# Edits to a nanobody against a Dendrobium SUMO

The site on this target, a small ubiquitin-related modifier (SUMO) from Dendrobium, posed a mixed chemical problem. A strand and a helix presented hydrophobic side chains among lysines and arginines, near a highly polar N-terminal stretch. A binder had to cover the nonpolar surface while accommodating the charges around it.

Target sequence: MSGTNAGEEKKQDQGGTHINLKVKGQDGNELFFRIKRNTQLKKLINAYCERQSIGSDSIAFLFDGRRIGGEQTPHELEMEDGDEIDAMLHQIGG

Starting nanobody sequence: QVQLQESGGGLVQAGGSLRLSCAASGSIFSRLIIDWDRQAPGKQRELVATIYPSGTTNYADSVKGRFTISRDNAKNTVYLQMNSLKPEDTAVYYCNAELRLSPGLFPLYWGQGTQVTVSS

Here is the predicted structure of the unmutated complex.
């Protein structure tokens, strides 16, 4: 028996081990992820890049205007449920 | 790559029936947990029904016995059969999905919604 999702998770404003994050591209496209607070953000970055068919080296991710790295976690960056990450094409090659 | 497209909404008389469809693109359809939510004007969004990859289903008490969720993996489509419709079922119905991609990361997918209006 798989776990029942009753929809209550989206009303959580603290304390849960998971949060919902929105990733917004420059084209206005939005992707949503539920992520554990201690999960390294490279998992989200990789999933976003695969879904958009974009190389991870071509794109930067920003939270509160600051670039985030794949080794960081939502916990370390003090992200909260409903927070937004901006995905921006990096014009300068690596 | 997963996009969800609802269809089948419309105007129906009380006591009538309507079937909503949620078509998903992509090869991962059979792994999705898919639900239907609804939201009436001025009300909180309400979970209506859920179907899991195993075929297990769950329903809100307000729709048990009247609504049936089902999936057709060959067509990448989930259906919500709504029978014995009441004016209080009037709402925008949303198809949503969650993929358990890896430990700690779950991509979420949303439909745009389809209007259901039940006239008295």
């Amino acid at each position: 028996m798989s776990g029942t999702n009753a929809g209550e998770e989206k009303k959580q404003d603290q304390g849960g081990t998971h949060i919902n994050l929105k990733v917004k591209g420059q084209d206005g496209n939005e992707l949503f992820f539920r992520i554990k607070r201690n999960t390294q953000l490279k998992k989200l970055i990789n999933a976003y890049c695969e879904r958009q068919s974009i190389g991870s080296d071509s794109i930067a991710f920003l939270f509160d205007g600051r670039r985030i790295g794949g080794e960081q976690t939502p916990h370390e960056l003090e992200m909260e449920d409903g927070d937004e990450i901006d995905a921006m094409l990096h014009q300068i090659g690596g | 790559q997963v996009q969800l497209q609802e269809s089948g909404g419309g105007l129906v008389q009380a006591g009538g029936s309507l079937r909503l469809s949620c078509a998903a693109s992509g090869s991962i359809f059979s792994r999705l947990i898919i639900d239907w939510d609804r939201q009436a004007p001025g009300k909180q969004r309400e979970l209506v029904a859920t179907i899991y990859p195993s075929g297990t289903t769950n329903y809100a008490d307000s729709v048990k016995g009247r609504f049936t969720i089902s999936r057709d993996n060959a067509k990448n489509t989930v259906y919500l059969q709504m029978n014995s419709l009441k004016p209080e079922d009037t709402a925008v119905y949303y198809c949503n999905a969650e993929l358990r991609l890896s430990p700690g990361l779950f991509p979420l997918y949303w439909g745009q919604g389809t209007q259901v209006t039940v006239s008295s």

All structures were computed, and each edit's effect was inferred from a prediction of the interface rather than measured. Numbering is sequential along each chain, not by an antibody scheme. Each mutant was made from, and compared with, the best design so far.

## Glu98→Gln and Gly104→Val

In the binder's CDR3 loop, Glu98 formed a salt bridge with target Arg34, and Gly104 made a backbone hydrogen bond with target Lys36. Replacing both was predicted to be very harmful. No reliable pose emerged, perhaps because of the lost charge or because valine restricted the backbone.

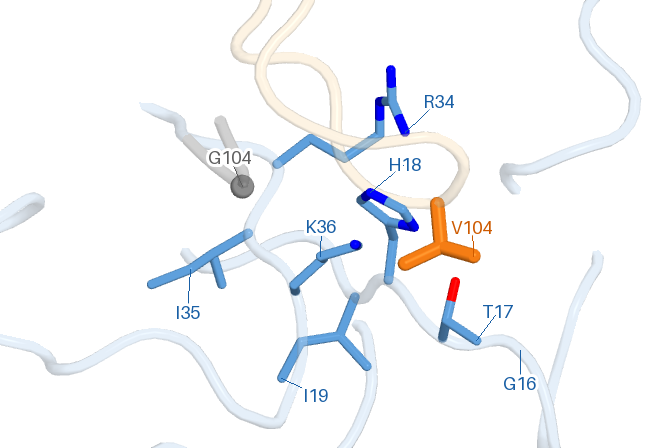
Gly104→Val laid onto the earlier pose near target Arg34, Ile35 and Lys36, with the old side chain gray, the new one orange and target residues blue. Only one of the repeated predictions is pictured each time, with dashes for its possible hydrogen bonds; the description keeps to bonds found in a majority of the models.

## Ser102→Ala

Ser102 of CDR3 only grazed target Lys43. The alanine mutant was predicted to bind far more weakly and could not be placed with confidence. So slight a contact did not explain the loss.

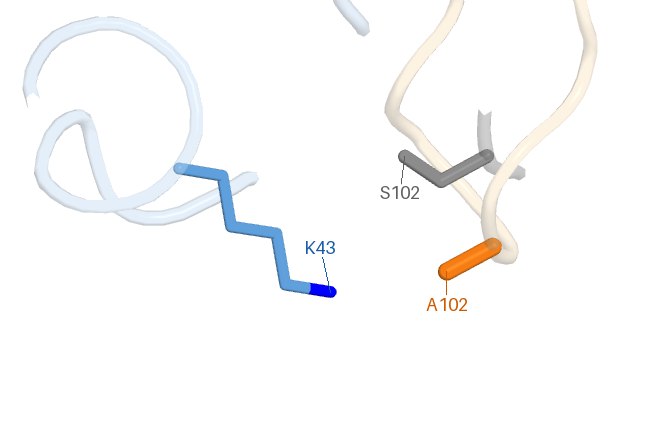
Ser102→Ala beside target Lys43.

## Asp35→Asn and Glu98→Arg

Asp35 in CDR1 had no consistent target contact, while Glu98 paired with target Arg34. Together the edits were predicted to be strongly harmful, leaving the pose uncertain. Removing two acids and adding a base may have been a poor match for this positively charged site.

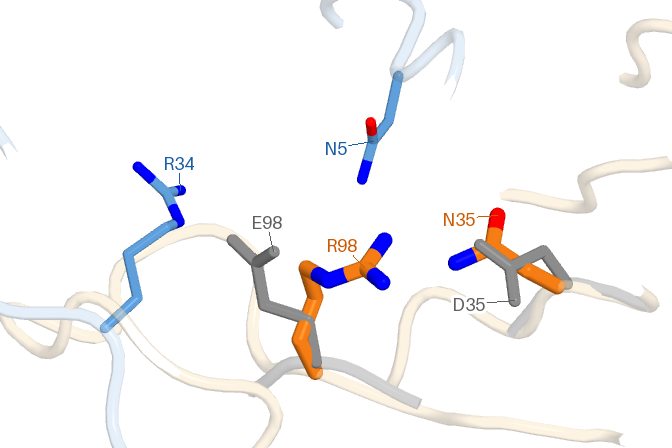
Asp35→Asn and Glu98→Arg laid onto the earlier pose, with target Asn5 and Arg34.

## Leu108→Tyr

CDR3's Leu108 lay against target Phe32, Phe33 and Arg34, its backbone hydrogen-bonded to that of Phe32. Predicted binding was much weaker with tyrosine. No dependable pose remained, suggesting that the ring fitted poorly against the strand.

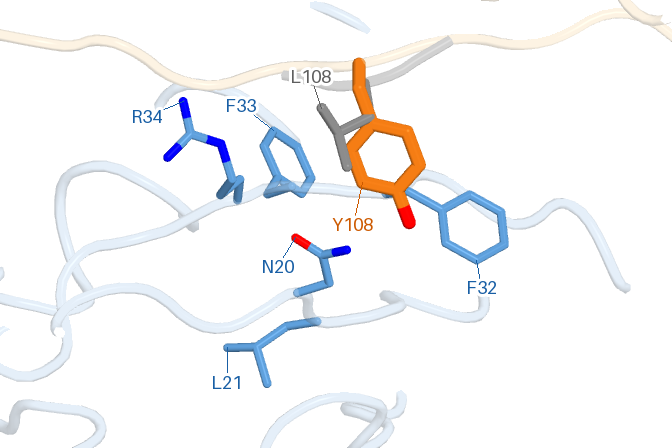
Leu108→Tyr laid onto the earlier pose by target Phe32, Phe33 and Arg34.

## Phe106→Gln

Phe106 in CDR3 rested on target His18 and Arg34 and shared a backbone hydrogen bond with Arg34. Glutamine was predicted to be very harmful, and the binder's position became uncertain. A flexible amide probably could not replace the ring's flat packing surface.

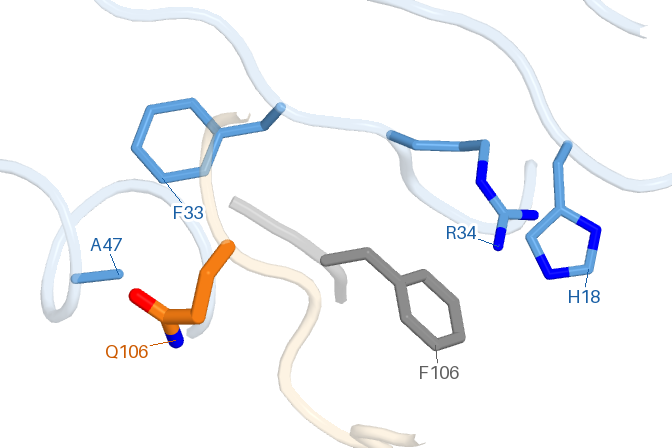
Phe106→Gln laid onto the earlier pose near target His18 and Arg34.

## Phe106→Val

The same ring, lying on target His18 and Arg34, was exchanged for a short branched side chain. This mutant was predicted to bind far more weakly, with no trustworthy pose. Hydrophobicity alone was apparently insufficient here.

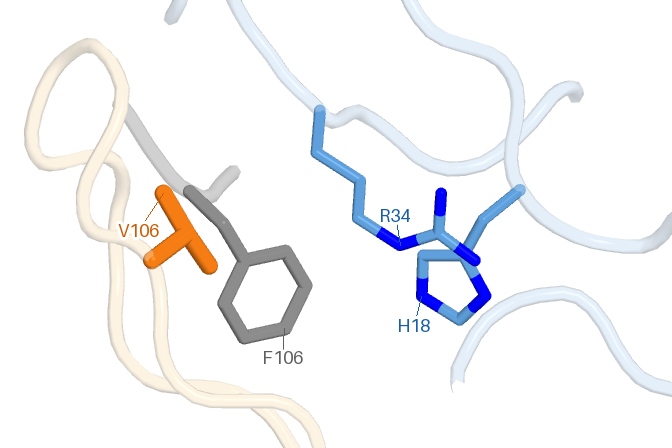
Phe106→Val with target His18 and Arg34.

## Pro103→Ala and Leu108→Phe

In CDR3, the backbone of Pro103 hydrogen-bonded to target Lys43, and Leu108 covered target Phe32 through Arg34. The pair of edits was predicted to do great harm, and no pose was well defined. A looser loop or an ill-fitting ring could have been responsible.

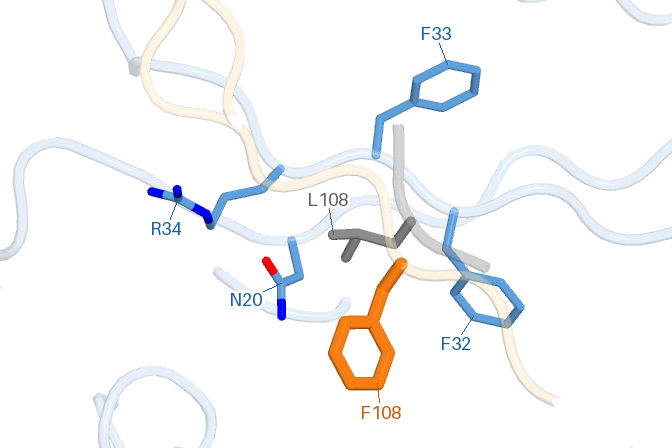
Leu108→Phe laid onto the earlier pose by target Phe32, Phe33 and Arg34.

## Glu98→Asp

This edit shortened the acid that bridged to target Arg34 by one methylene. Much weaker binding was predicted, without a reliable pose. Since the charge was preserved, reach or geometry probably mattered too.

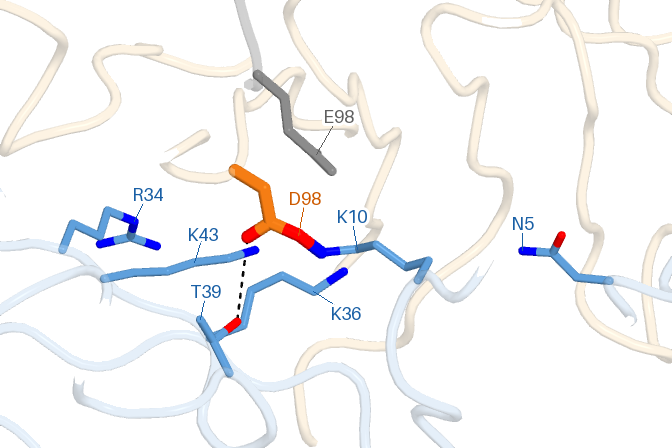
Glu98→Asp with target residues including Lys10, Arg34 and Lys36.

## Thr50→Ser and Phe106→Trp

Thr50 in CDR2 made no lasting target contact, whereas Phe106 sat on target His18 and Arg34. The combination was predicted to be severely harmful and could not be placed reliably. The indole may have been too large, but the serine could also have contributed.

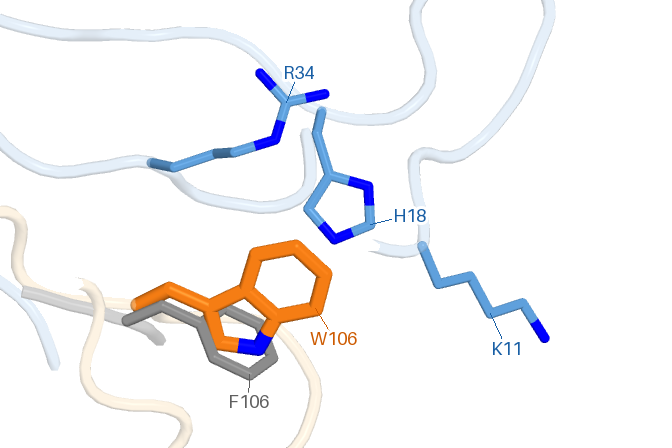
Phe106→Trp with target Lys11, His18 and Arg34.

## Leu105→Ser and Leu108→Ile

CDR3's Leu105 nestled between strand and helix, against target Phe33, Ile35, Lys43 and Leu44, while Leu108 lay along the strand. The mutant was predicted to bind much more weakly, and its pose was unresolved. Serine may have left the groove unfilled, or isoleucine's branching may have disturbed the strand packing.

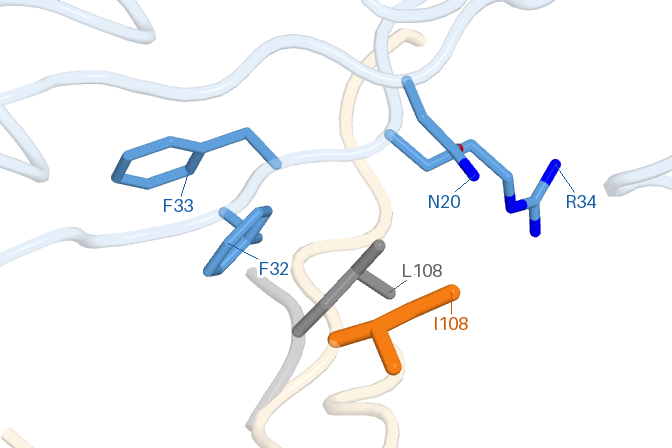
Leu108→Ile laid onto the earlier pose by target Phe32, Phe33 and Arg34.

## Phe106→Tyr

A hydroxyl was added to the ring that contacted target His18 and Arg34. The edit was predicted to be helpful, and this mutant replaced the starting nanobody as the best design so far. The pose shifted, but Tyr106 kept both packing partners and the backbone bond. Tyrosine plausibly preserved the ring's fit while offering a polar tip to polar surroundings, although these unchanged contacts did not explain the gain.

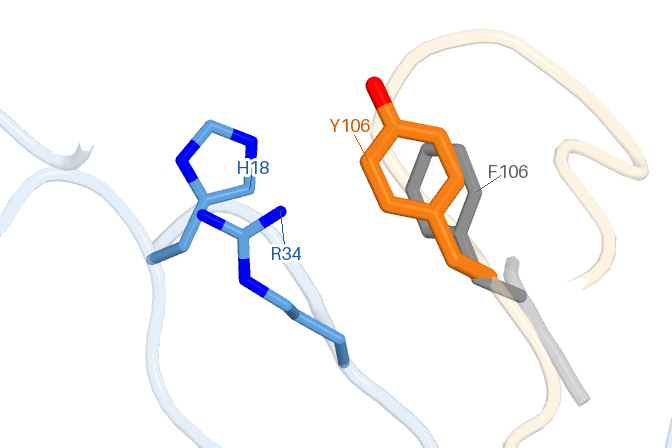
Phe106→Tyr near target His18 and Arg34, with the old binder laid onto the new pose.

## Arg100→Pro and Pro107→Leu

Within CDR3, Arg100 brushed target Glu8, Glu9 and Lys10, and Pro107 touched target Phe33. Tighter binding was predicted, and both edits were carried forward. Pro100 had no persistent contact, while Leu107 reached target Leu31, Phe33 and Arg51. Binder Leu101 gained packing on Phe33, and binder Tyr109 lost its packing on Arg51. Wider hydrophobic coverage or a stiffer loop at position 100 may have helped; the edits were not tested separately.

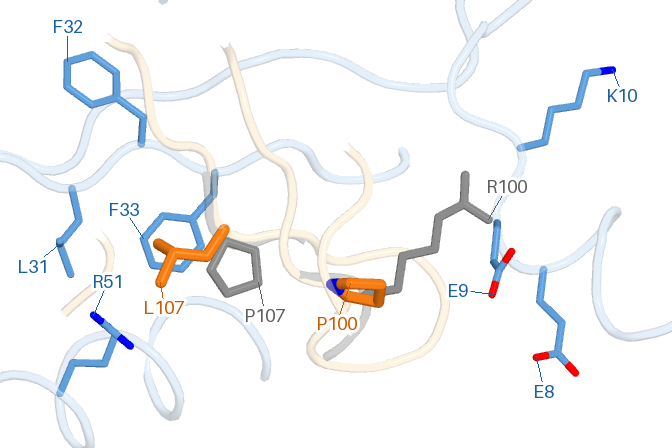
Arg100→Pro and Pro107→Leu with target Glu8, Glu9, Lys10, Leu31, Phe33 and Arg51.

## Thr56→Ala

Thr56 in CDR2 had no regular contact with the target. Alanine was predicted to be harmless but no real improvement, and was not kept. It too stayed clear of the target, which probably explained the indifference.

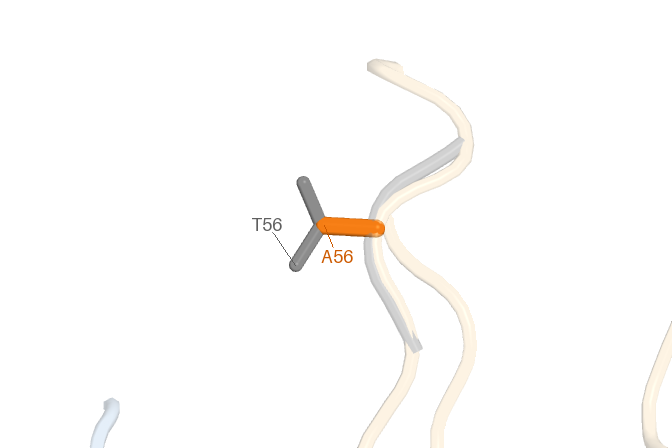
Thr56→Ala with the old binder laid onto the new pose and no target residue close enough to draw.

## Ile33→His

Ile33 of CDR1 made only glancing contact with target Lys11. Predicted binding was essentially unchanged, so isoleucine stayed. The pose shifted and His33 found no stable partner, suggesting that the original contact contributed little.

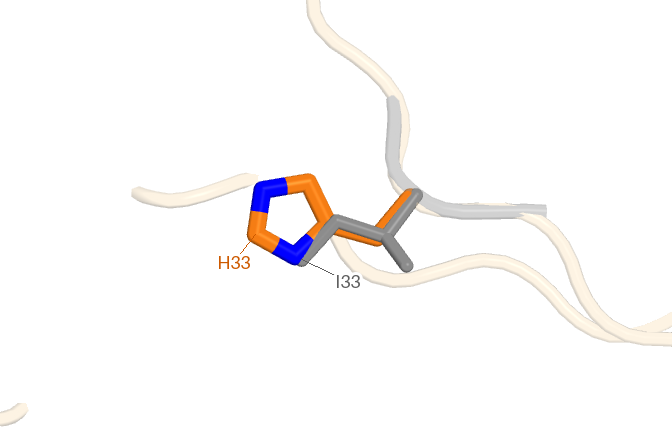
Ile33→His with the old binder laid onto the new pose and no target residue within drawing range.

## Thr56→Ala and Asn58→Tyr

Neither of these CDR2 residues consistently touched the target. The double mutant was predicted to bind more tightly and became the best design so far. Ala56 skimmed target Gly3 and Thr4, and Tyr58 packed against target Gln12. Because Thr56→Ala alone had made little difference, the gain probably came from the tyrosine's longer reach, at least alongside Ala56.

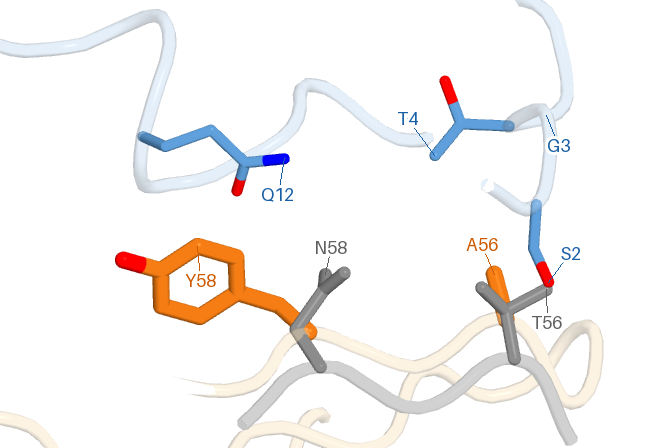
Thr56→Ala and Asn58→Tyr with target Gly3, Thr4 and Gln12.

## Ala56→Ser and Leu108→Phe

Ala56 lightly touched target Gly3 and Thr4, and Leu108 now contacted target Asn20 as well as Phe32 through Arg34. These edits were predicted to be very harmful and were discarded. Ser56 had no consistent contact, and Phe108 kept only the packing and backbone bond with Phe32. The lost strand packing was a plausible cause, in line with the earlier mutants at 108, though a role for serine was not excluded.

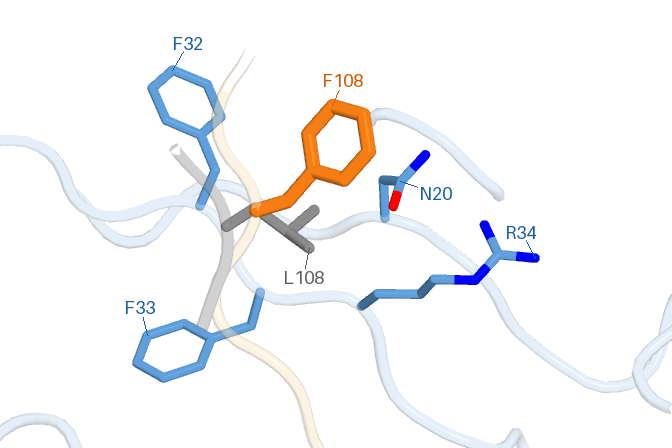
Leu108→Phe with target Asn20, Phe32, Phe33 and Arg34.

## The final design and what the site favored

The best design overall carried Thr56→Ala, Asn58→Tyr, Arg100→Pro, Phe106→Tyr and Pro107→Leu. It was predicted to bind far more tightly than the starting nanobody, with a confidently modelled interface.

Final sequence: QVQLQESGGGLVQAGGSLRLSCAASGSIFSRLIIDWDRQAPGKQRELVATIYPSGATYYADSVKGRFTISRDNAKNTVYLQMNSLKPEDTAVYYCNAELPLSPGLYLLYWGQGTQVTVSS

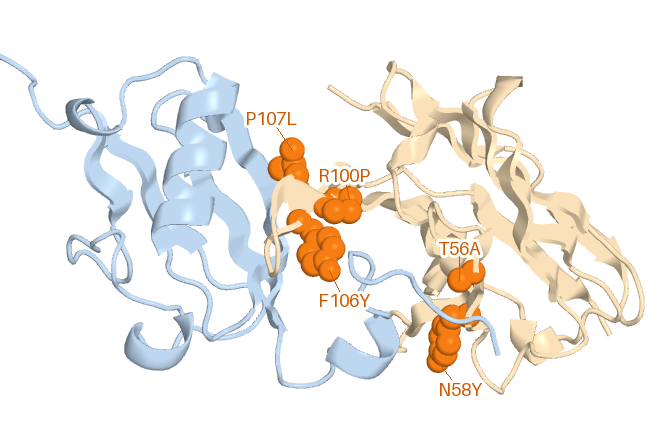
The final complex, with the target pale blue, the binder pale orange and side chains that differ from the start as orange spheres.

Some unedited binder residues had new partners in this model. Glu98 formed its salt bridge with target Lys11 rather than Arg34, and Asp35 paired with the same lysine. Binder Tyr106 and Tyr109 hydrogen-bonded to target Gln14 and Arg51, respectively.

The predictions favored a CDR3 laid along the target strand, with backbone bonds from binder positions 104, 106 and 108 to target Lys36, Arg34 and Phe32. Leucines at 105 and 107 covered the hydrophobic surface around target Phe33, though neither was tested alone. Position 106 favored a six-membered aromatic ring, preferably tyrosine, and 108 favored leucine. Around this core, the predictions favored glutamate at 98 facing a basic target residue and tyrosine at 58 reaching target Gln12.

They disfavored glutamine or valine at 106, tyrosine at 108, aspartate at 98 and alanine at 102. Other replacements at 98 and in the stretch from 103 to 108 fared poorly only in pairs, so the evidence against each was weaker. Single edits at the peripheral binder positions 33 and 56 were predicted to matter little.